# Side-chain swaps in a nanobody against MazZ

The target is a dATP/dGTP diphosphohydrolase MazZ domain-containing protein from unclassified Caudoviricetes.

Target sequence: MYLSKLFNSQRSFSAKAFAGQTPLGVFKHLEKEAVELEEDPSDLLEWADCFILTIDGAMRSRPTVASPEWCAIRTTEAMREKSKLVTRVRSIESFKAYLNEFPSDDLDSPHAWTYLTAILVNLAGHYGISPQQLYNVVERKIDINKSRKWGAVDPNNPDQPIHHIEE

Starting nanobody, numbered sequentially along the chain: EVQLVESGGGLVQPGGSLRLSCAASGSISGILVMAWYRQAPGKGRELVAGIAGSVLTKYADSVKGRFTISRDNAKNTLYLQMNSLRPEDTAVYYCAFSTKGSYKDEYLDYWGQGTLVTVSS

The predicted pose of the binder on its target:
């Protein structure tokens, strides 16, 4: 329910604002944001940035399959599975290490992306951030992003992270 | 127009203690960050301590181990327990809240007018 709202909200923004963005471009941005998150884990908007990138990547990996509702159900299932993968990542350092080893074939797997979302929810818990708190700040960050201006995806280099335009 | 109101400042000798309080004049929904900032004479404003969410605290290095931040979520009241006070802690102390979840200035929605803390013999 709550997750489905977040996926829908992000898609309604991202599909227009970042048309042509690839899963690899989203992943490169996620790697950058994970470094920023480690620099200030007490800034909840940094957690929101990482979360948003995982849900955006899931929906872009297979757009005809990975609907917001499908992704929300799969993420919920991944969190409930309490898999070794989801529970082993207990620090931002280990999350960065996991991203560094992330298989390139998994960039086109909505399941792999929804596992990243589940990992982040579990990881935030190790930092004292409840799922409800995380979802609240994600919703606010999506609203912040909707109010900004963003650079266009370069069609000749679609794998580059997108940055907002100041002013 | 909701405002934050600080109290508990005053004059104290080095090594002494003070407890600051901050309360909102009205209801604020969705507070994600509560923080104390301070500004000493001739210096810029700096973060002293903050709480993100319910339990995720951060402290300036200069106050770690001496200051303790806490909150009462039911009343949206923020506290700062200041122990082992030093002359360099002399400053105007401000509370600030964010409904956006960040300590960056553009996301700090509510500010108090400040309370003076003077640490002097």
């Amino acid at each position: 329910m709550y997750l489905s709202k977040l996926f829908n909200s992000q898609r309604s923004f991202s599909a227009k604002a970042f048309a042509g963005q690839t899963p690899l471009g989203v992943f490169k941005h996620l790697e950058k944001e994970a470094v920023e998150l480690e620099e200030d884990p007490s800034d909840l908007l940094e957690w929101a940035d990482c979360f948003i990138l995982t849900i955006d990547g899931a929906m872009r990996s297979r757009p005809t399959v990975a609907s917001p509702e499908w992704c929300a159900i799969r993420t919920t299932e991944a969190m409930r599975e309490k898999s070794k993968l989801v529970t082993r990542v207990r620090s931002i350092e280990s999350f960065k290490a996991y991203l560094n080893e992330f298989p390139s074939d998994d960039l086109d797997s909505p399941h792999a992306w929804t596992y990243l979302t589940a990992i982040l929810v579990n990881l935030a818990g190790h930092y004292g951030i409840s799922p409800q708190q995380l979802y609240n700040v994600v919703e606010r960050k999506i609203d912040i992003n909707k109010s900004r201006k963003w650079g266009a995806v370069d069609p000749n280099n679609p794998d580059q992270p997108i940055h907002h335009i100041e002013e | 127009e909701v405002q934050l109101v600080e109290s508990g400042g005053g004059l104290v000798q080095p090594g002494g203690s003070l407890r600051l309080s901050c309360a909102a004049s009205g209801s604020i929904s969705g507070i994600l960050v509560m923080a104390w900032y301070r500004q000493a004479p001739g210096k810029g404003r700096e973060l002293v301590a903050g709480i993100a969410g319910s339990v995720l605290t951060k402290y300036a290095d200069s106050v770690k181990g001496r200051f303790t931040i806490s909150r009462d979520n039911a009343k949206n009241t923020l506290y700062l327990q200041m122990n082992s006070l030093r002359p360099e802690d002399t400053a105007v102390y401000y509370c600030a809240f964010s409904t956006k979840g960040s300590y960056k200035d553009e996301y700090l929605d509510y500010w108090g007018q400040g309370t003076l803390v003077t640490v002097s013999s």

All structures and outcomes here come from a prediction model rather than measurement, so real binding may differ.

## 1. S102G

S102, in the nanobody's CDR3, hydrogen-bonds to target D43 and rests against L45. With glycine there, predicted binding is much weaker, and the starting design remains the incumbent, the best so far. The model finds no reliable pose, perhaps because glycine both removes the hydroxyl and loosens the loop.

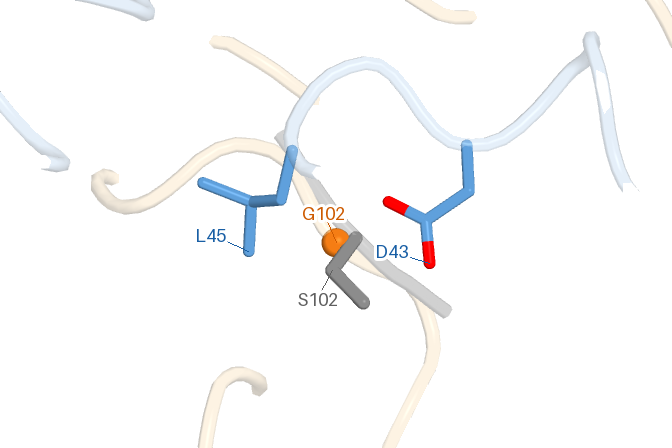
S102G near target D43 and L45, with the old side chain gray, the new one orange and target residues blue. These views use one predicted model apiece and draw its polar contacts as dashes; the text goes by what most predictions agree on, which may be fewer bonds.

## 2. L32Y

L32 in CDR1 lies against V137 on a target helix. The tyrosine variant scores far below the incumbent and is dropped. Its placement is uncertain; the ring may be too large for the space leucine fills.

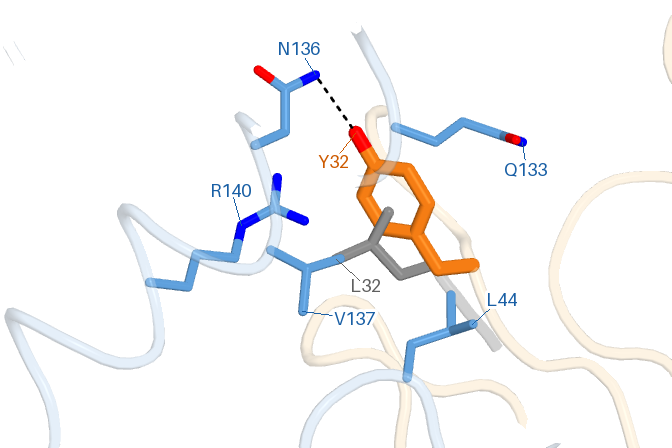
L32Y beside target L44, Q133, V137 and R140.

## 3. K100F

K100 in CDR3 touches the target's hydrophobic I144. Phenylalanine outperforms it in silico, giving a new incumbent. The ring covers both I144 and R140. Nanobody T99 gains a side-chain hydrogen bond to R140, while Y107 loses one to target R148. A flat, uncharged ring probably suits this patch better than a positive lysine beside an arginine.

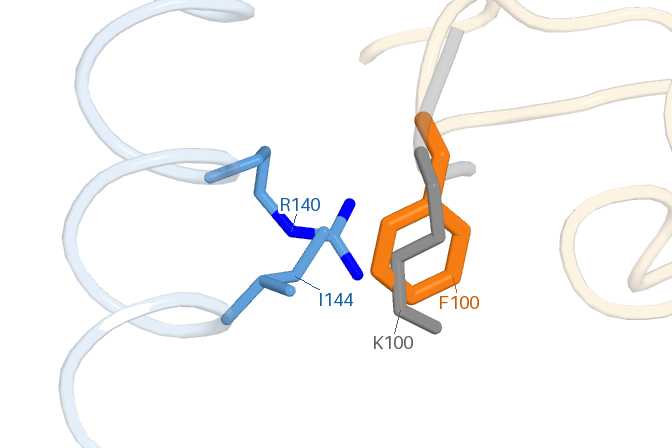
K100F with target R140 and I144.

## 4. L32V

In the incumbent, L32 nestles among target L44, Q133 and V137. Shortening it to valine is predicted to be very harmful, so leucine stays. No convincing complex emerges. Since both a larger and a smaller residue fare badly, this site appears to select for shape as well as hydrophobicity.

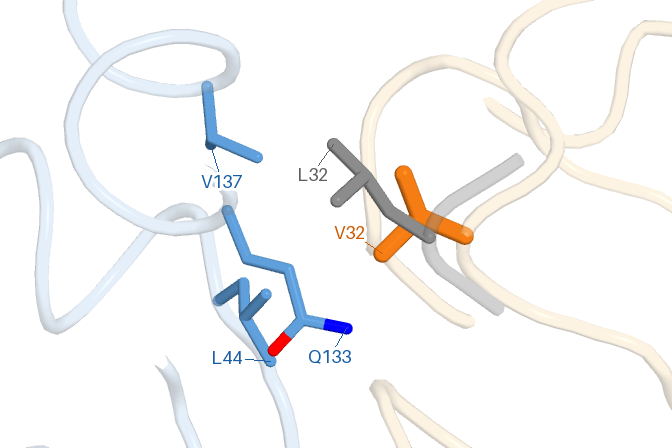
L32V among target L44, Q133 and V137.

## 5. V55K

V55 in CDR2 contacts target G128. The lysine variant ranks better and takes over as incumbent. K55 reaches Y127 as well as G128, and neighboring nanobody S54 gains a hydrogen bond to the G128 backbone. The longer side chain may help seat CDR2 at the end of this target helix.

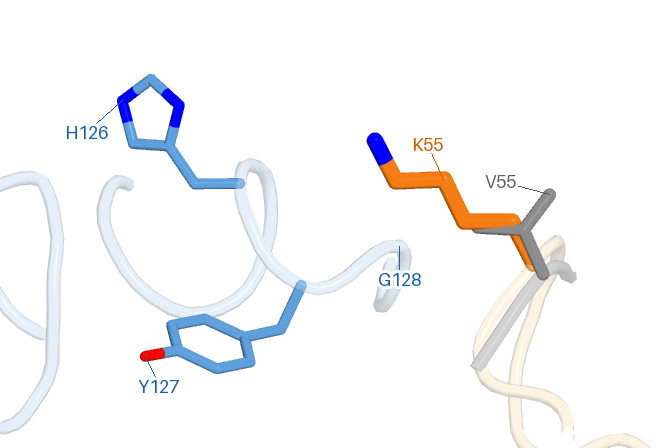
V55K alongside target H126, Y127 and G128.

## 6. G101Y

G101 in CDR3 makes a backbone-to-backbone hydrogen bond with target L44. Tyrosine underperforms badly in silico and is discarded. The model cannot settle on a pose. Such a close approach between backbones probably leaves no room for a bulky ring.

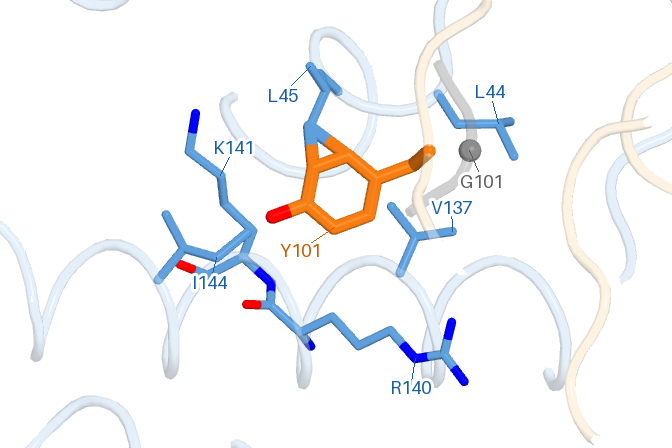
G101Y near target L44, L45, V137 and R140.

## 7. G30R

G30 in CDR1 has no consistent contact with the target. Predicted binding is stronger with arginine, and the swap is carried forward. R30 makes no stable contact either, and nanobody K58 loses a hydrogen bond to target S42, so the contacts do not explain the gain.

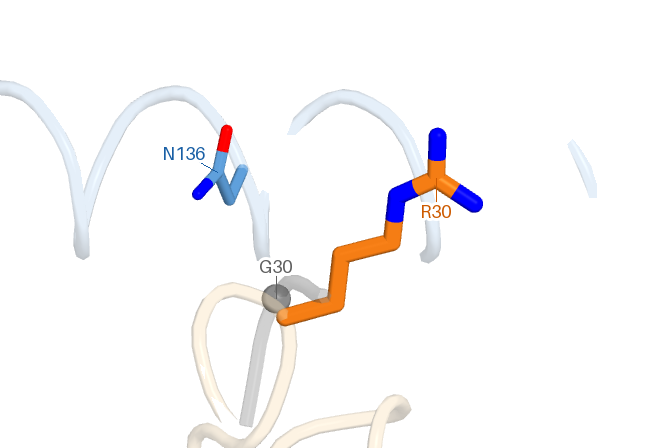
G30R near target N136.

## 8. Y103F

Y103 in CDR3 leans on S42 in a target loop. Removing its hydroxyl is predicted to be harmless but brings no benefit, so the incumbent stands. F103 keeps the contact, suggesting that the ring is the useful part. Elsewhere, nanobody R30 gains a salt bridge to target E139, and S102 loses its bond to target D43.

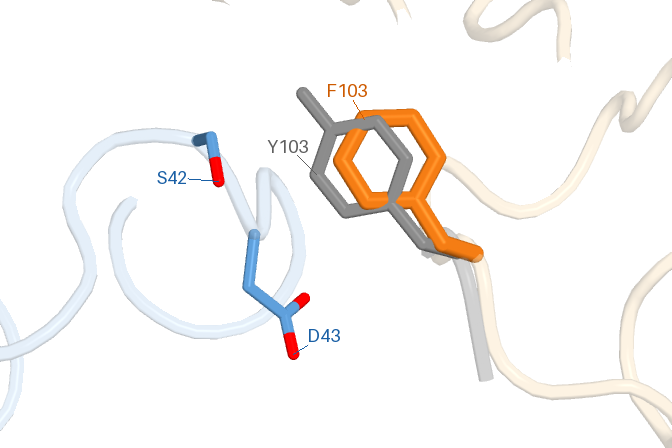
Y103F beside target S42 and D43.

## 9. A52Y + Y103N + Y107I

A52 in CDR2 touches target L44, while in CDR3, Y103 meets target S42 and Y107 spans L45 and I144. The variant ranks far worse, and none of its swaps is kept. It has no dependable pose. Crowding at position 52 or the loss of either CDR3 ring could be responsible.

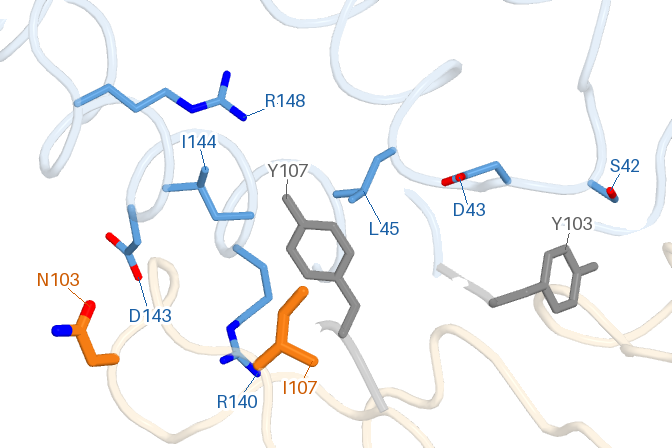
Y107I and Y103N, overlaid on the incumbent's pose, near target S42, D43, L45 and I144.

## 10. S102T + Y103F + D105T

Within CDR3, S102 bonds to target D43 and touches L45, Y103 rests on target S42, and D105 has no regular partner. Together the swaps score above the incumbent, and all three are adopted.

T102 and F103 preserve their predecessors' contacts, and T105 remains unengaged. Nanobody R30 gains the salt bridge to target E139 and S54 packs against target G128, while Y107 leaves target L45. Y103F alone produced that salt bridge without an improvement, so the threonines probably contribute, perhaps by steadying the loop or shedding a negative charge. Their roles cannot be separated.

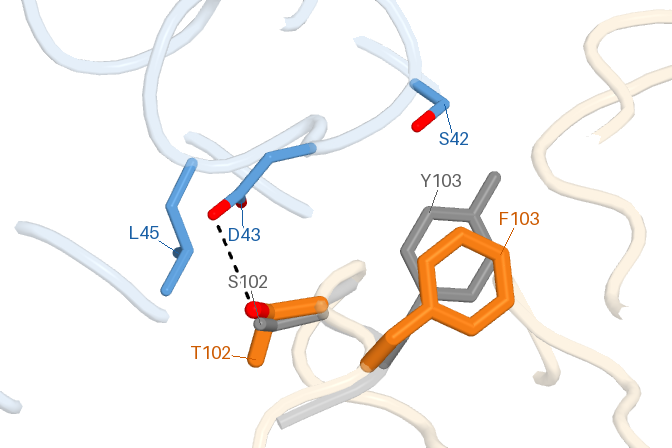
S102T and Y103F with target S42, D43 and L45.

## 11. S54N

S54 in CDR2 sits against target G128, bonding to its backbone through both main chain and side chain. Asparagine ranks about the same, and serine is retained. N54 keeps the packing and main-chain bond but redirects its side chain to target Q133, apparently an even trade.

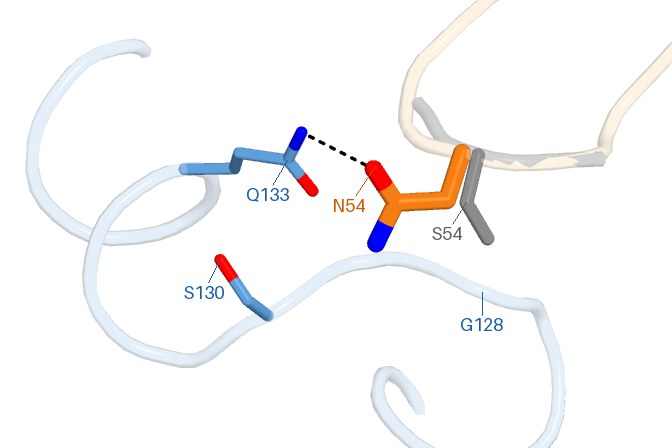
S54N near target G128, S130 and Q133.

## 12. K55G + T99N + F100L

K55 now bonds to the backbone of target H126 and lies along Y127 and G128. T99 bonds to target R140, and F100 covers R140 and I144. With all three replaced, predicted binding is far weaker, and the incumbent holds. No trustworthy pose remains. Disturbing CDR2 and CDR3 together may remove too much support, though no single swap can be blamed.

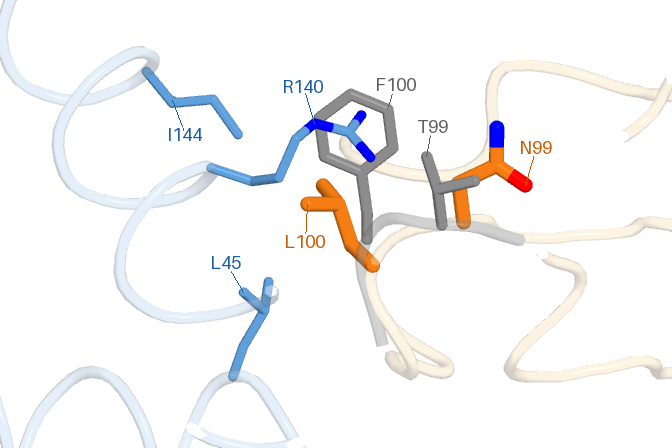
F100L and T99N beside target L45, R140 and I144.

## 13. R30G + S54Y + K58W

In the incumbent, R30 bonds to target N136 and pairs with E139, S54 holds target G128, and K58 in CDR2 forms a salt bridge with target D40. This combination scores far lower and is set aside.

Y54 keeps the main-chain bond and packing at G128 and adds contacts with target G125, I129, S130 and Q133. However, G30 loses both partners, W58 only grazes target S42, and nanobody K55 lets go of target H126 and Y127. These losses, including two salt bridges, plausibly outweigh the extra packing.

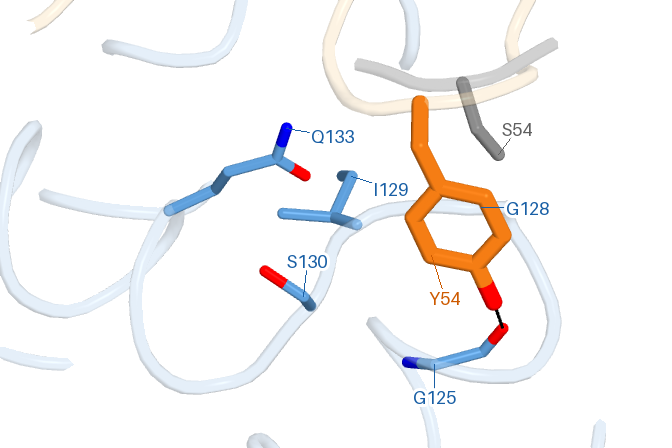
S54Y with target G125, G128, I129, S130 and Q133.

## 14. T99L

The side chain of T99 in CDR3 hydrogen-bonds to target R140. Leucine is predicted to be strongly harmful and is not kept. L99 packs against R140 but can bond only through its backbone. Nanobody R30 also loses target E139 and ends up near the like-charged R140. The small polar threonine may help keep this cluster of charges favorably arranged.

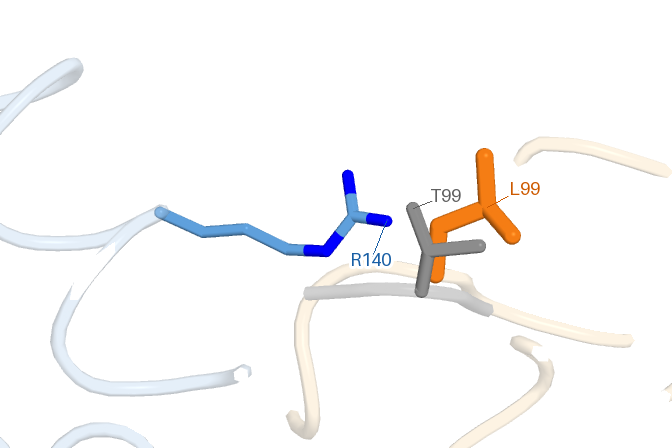
T99L beside target R140.

## 15. Y107Q

Y107 in CDR3 rests on target I144. The glutamine variant ranks much worse, leaving the incumbent in place. Q107 loses I144 and merely brushes target L45, while nanobody T102 loses its bond to target D43. The ring probably both covers hydrophobic surface and braces the loop.

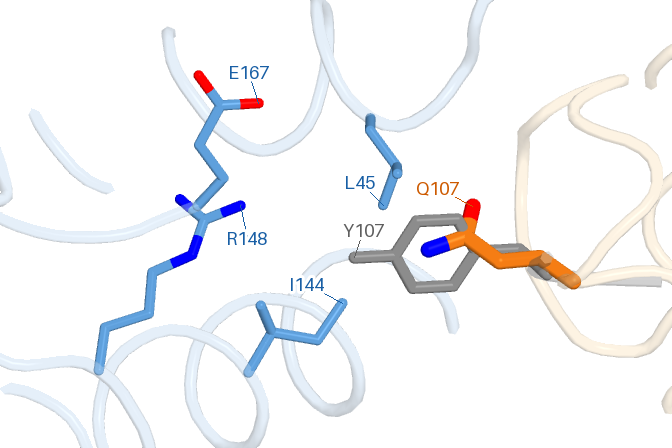
Y107Q near target L45, I144 and R148.

## 16. K55I + F100Q + T102R

K55 engages target H126, Y127 and G128, F100 covers target R140 and I144, and T102 meets target D43 and L45. The variant underperforms by a wide margin in silico and goes no further.

R102 forms salt bridges with target D43 and E46, and Q100 bonds to R140. Yet I55 loses the H126 bond, nanobody T99 loses its bond to R140, and both Q100 and nanobody Y107 are off I144. New polar contacts seem unable to offset these losses, although the swaps' separate effects are unknown.

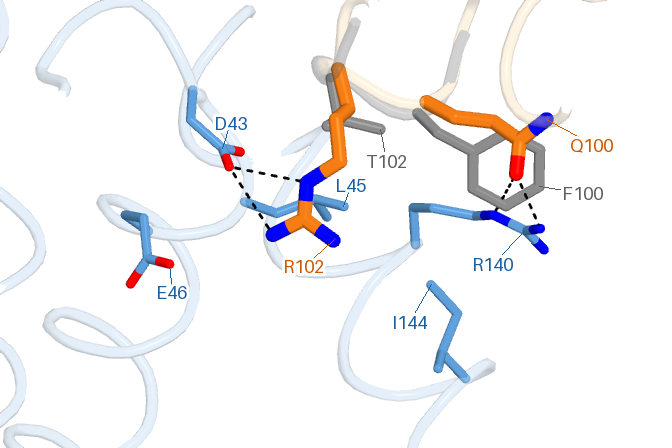
T102R and F100Q with target D43, L45, E46, R140 and I144.

## 17. F103Q

F103 presses against target S42. With glutamine, predicted binding is much weaker, so phenylalanine stays. Q103 hardly reaches S42. Given that tyrosine and phenylalanine were interchangeable, a broad aromatic face seems to be what this position needs.

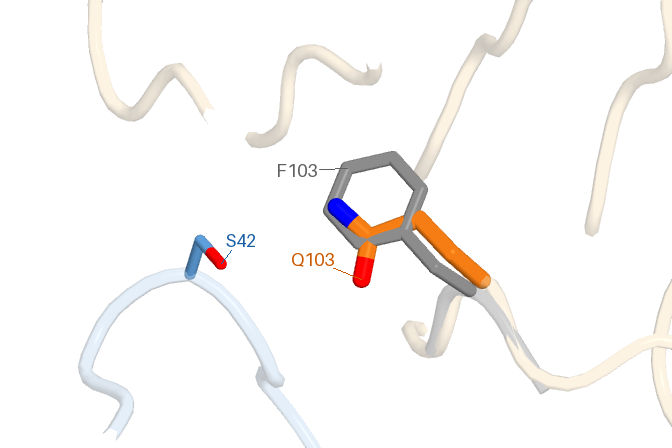
F103Q next to target S42.

## 18. K104P

K104 in CDR3 only skims target D43. The proline variant scores far below the incumbent and is rejected. P104 has no lasting target contact, and nanobody S54 loses its packing on target G128. These small changes hardly explain the drop; proline may distort the loop, or the positive charge may matter near D43.

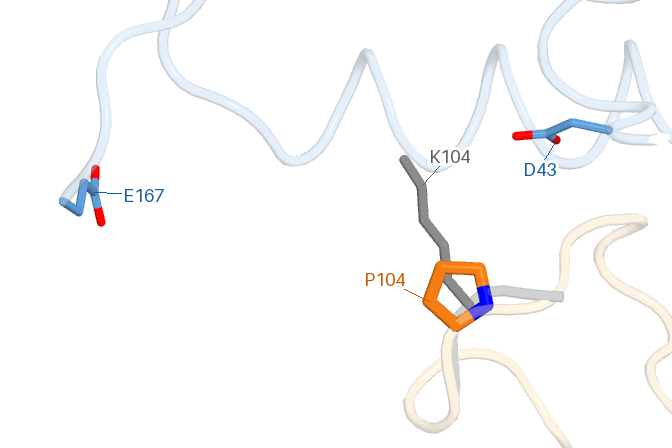
K104P near target D43 and E167.

## What this target favors

The best design is variant 10, which carries G30R + V55K + K100F + S102T + Y103F + D105T. It ranks far better than the starting nanobody, and its interface is predicted with confidence.

Final sequence: EVQLVESGGGLVQPGGSLRLSCAASGSISRILVMAWYRQAPGKGRELVAGIAGSKLTKYADSVKGRFTISRDNAKNTLYLQMNSLRPEDTAVYYCAFSTFGTFKTEYLDYWGQGTLVTVSS

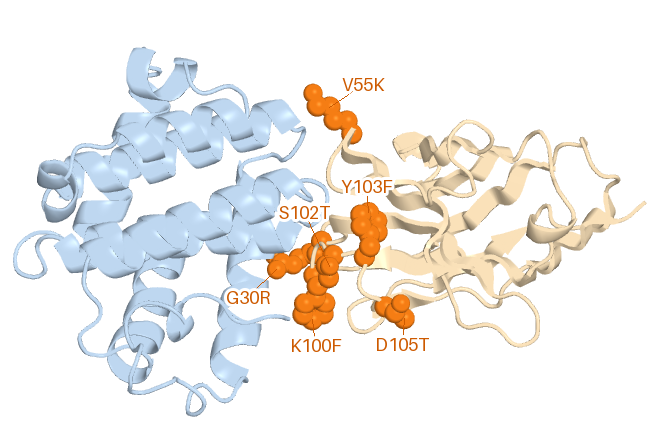
The final complex, with the target pale blue, the nanobody pale orange and side chains that differ from the start as orange spheres.

The predictions favor close-fitting hydrophobic contacts. On the nanobody, that means leucine at 32 against target L44, Q133 and V137, and aromatic rings at 100 and 107 over target I144 and at 103 on target S42. Nanobody A52 and L56 also pack against the target around S42, though neither was swapped alone.

Among the polar contacts, the model favors threonine at nanobody position 99 for target R140, a small hydroxyl-bearing residue at 102 for target D43, and glycine at 101 where the backbone meets target L44. Serine or asparagine serves at 54, and lysine at 55 reaches target H126 through G128. Nanobody R30 and K58 pair with target E139 and D40, although neither salt bridge's value was isolated.

The predictions argue against resizing the nanobody's L32, adding bulk at 101, stripping the hydroxyl from 99 or 102, replacing the CDR3 rings with polar side chains, and placing proline at 104. Added contacts are not enough in themselves, since variants that gain several while giving up established ones can still rank far worse.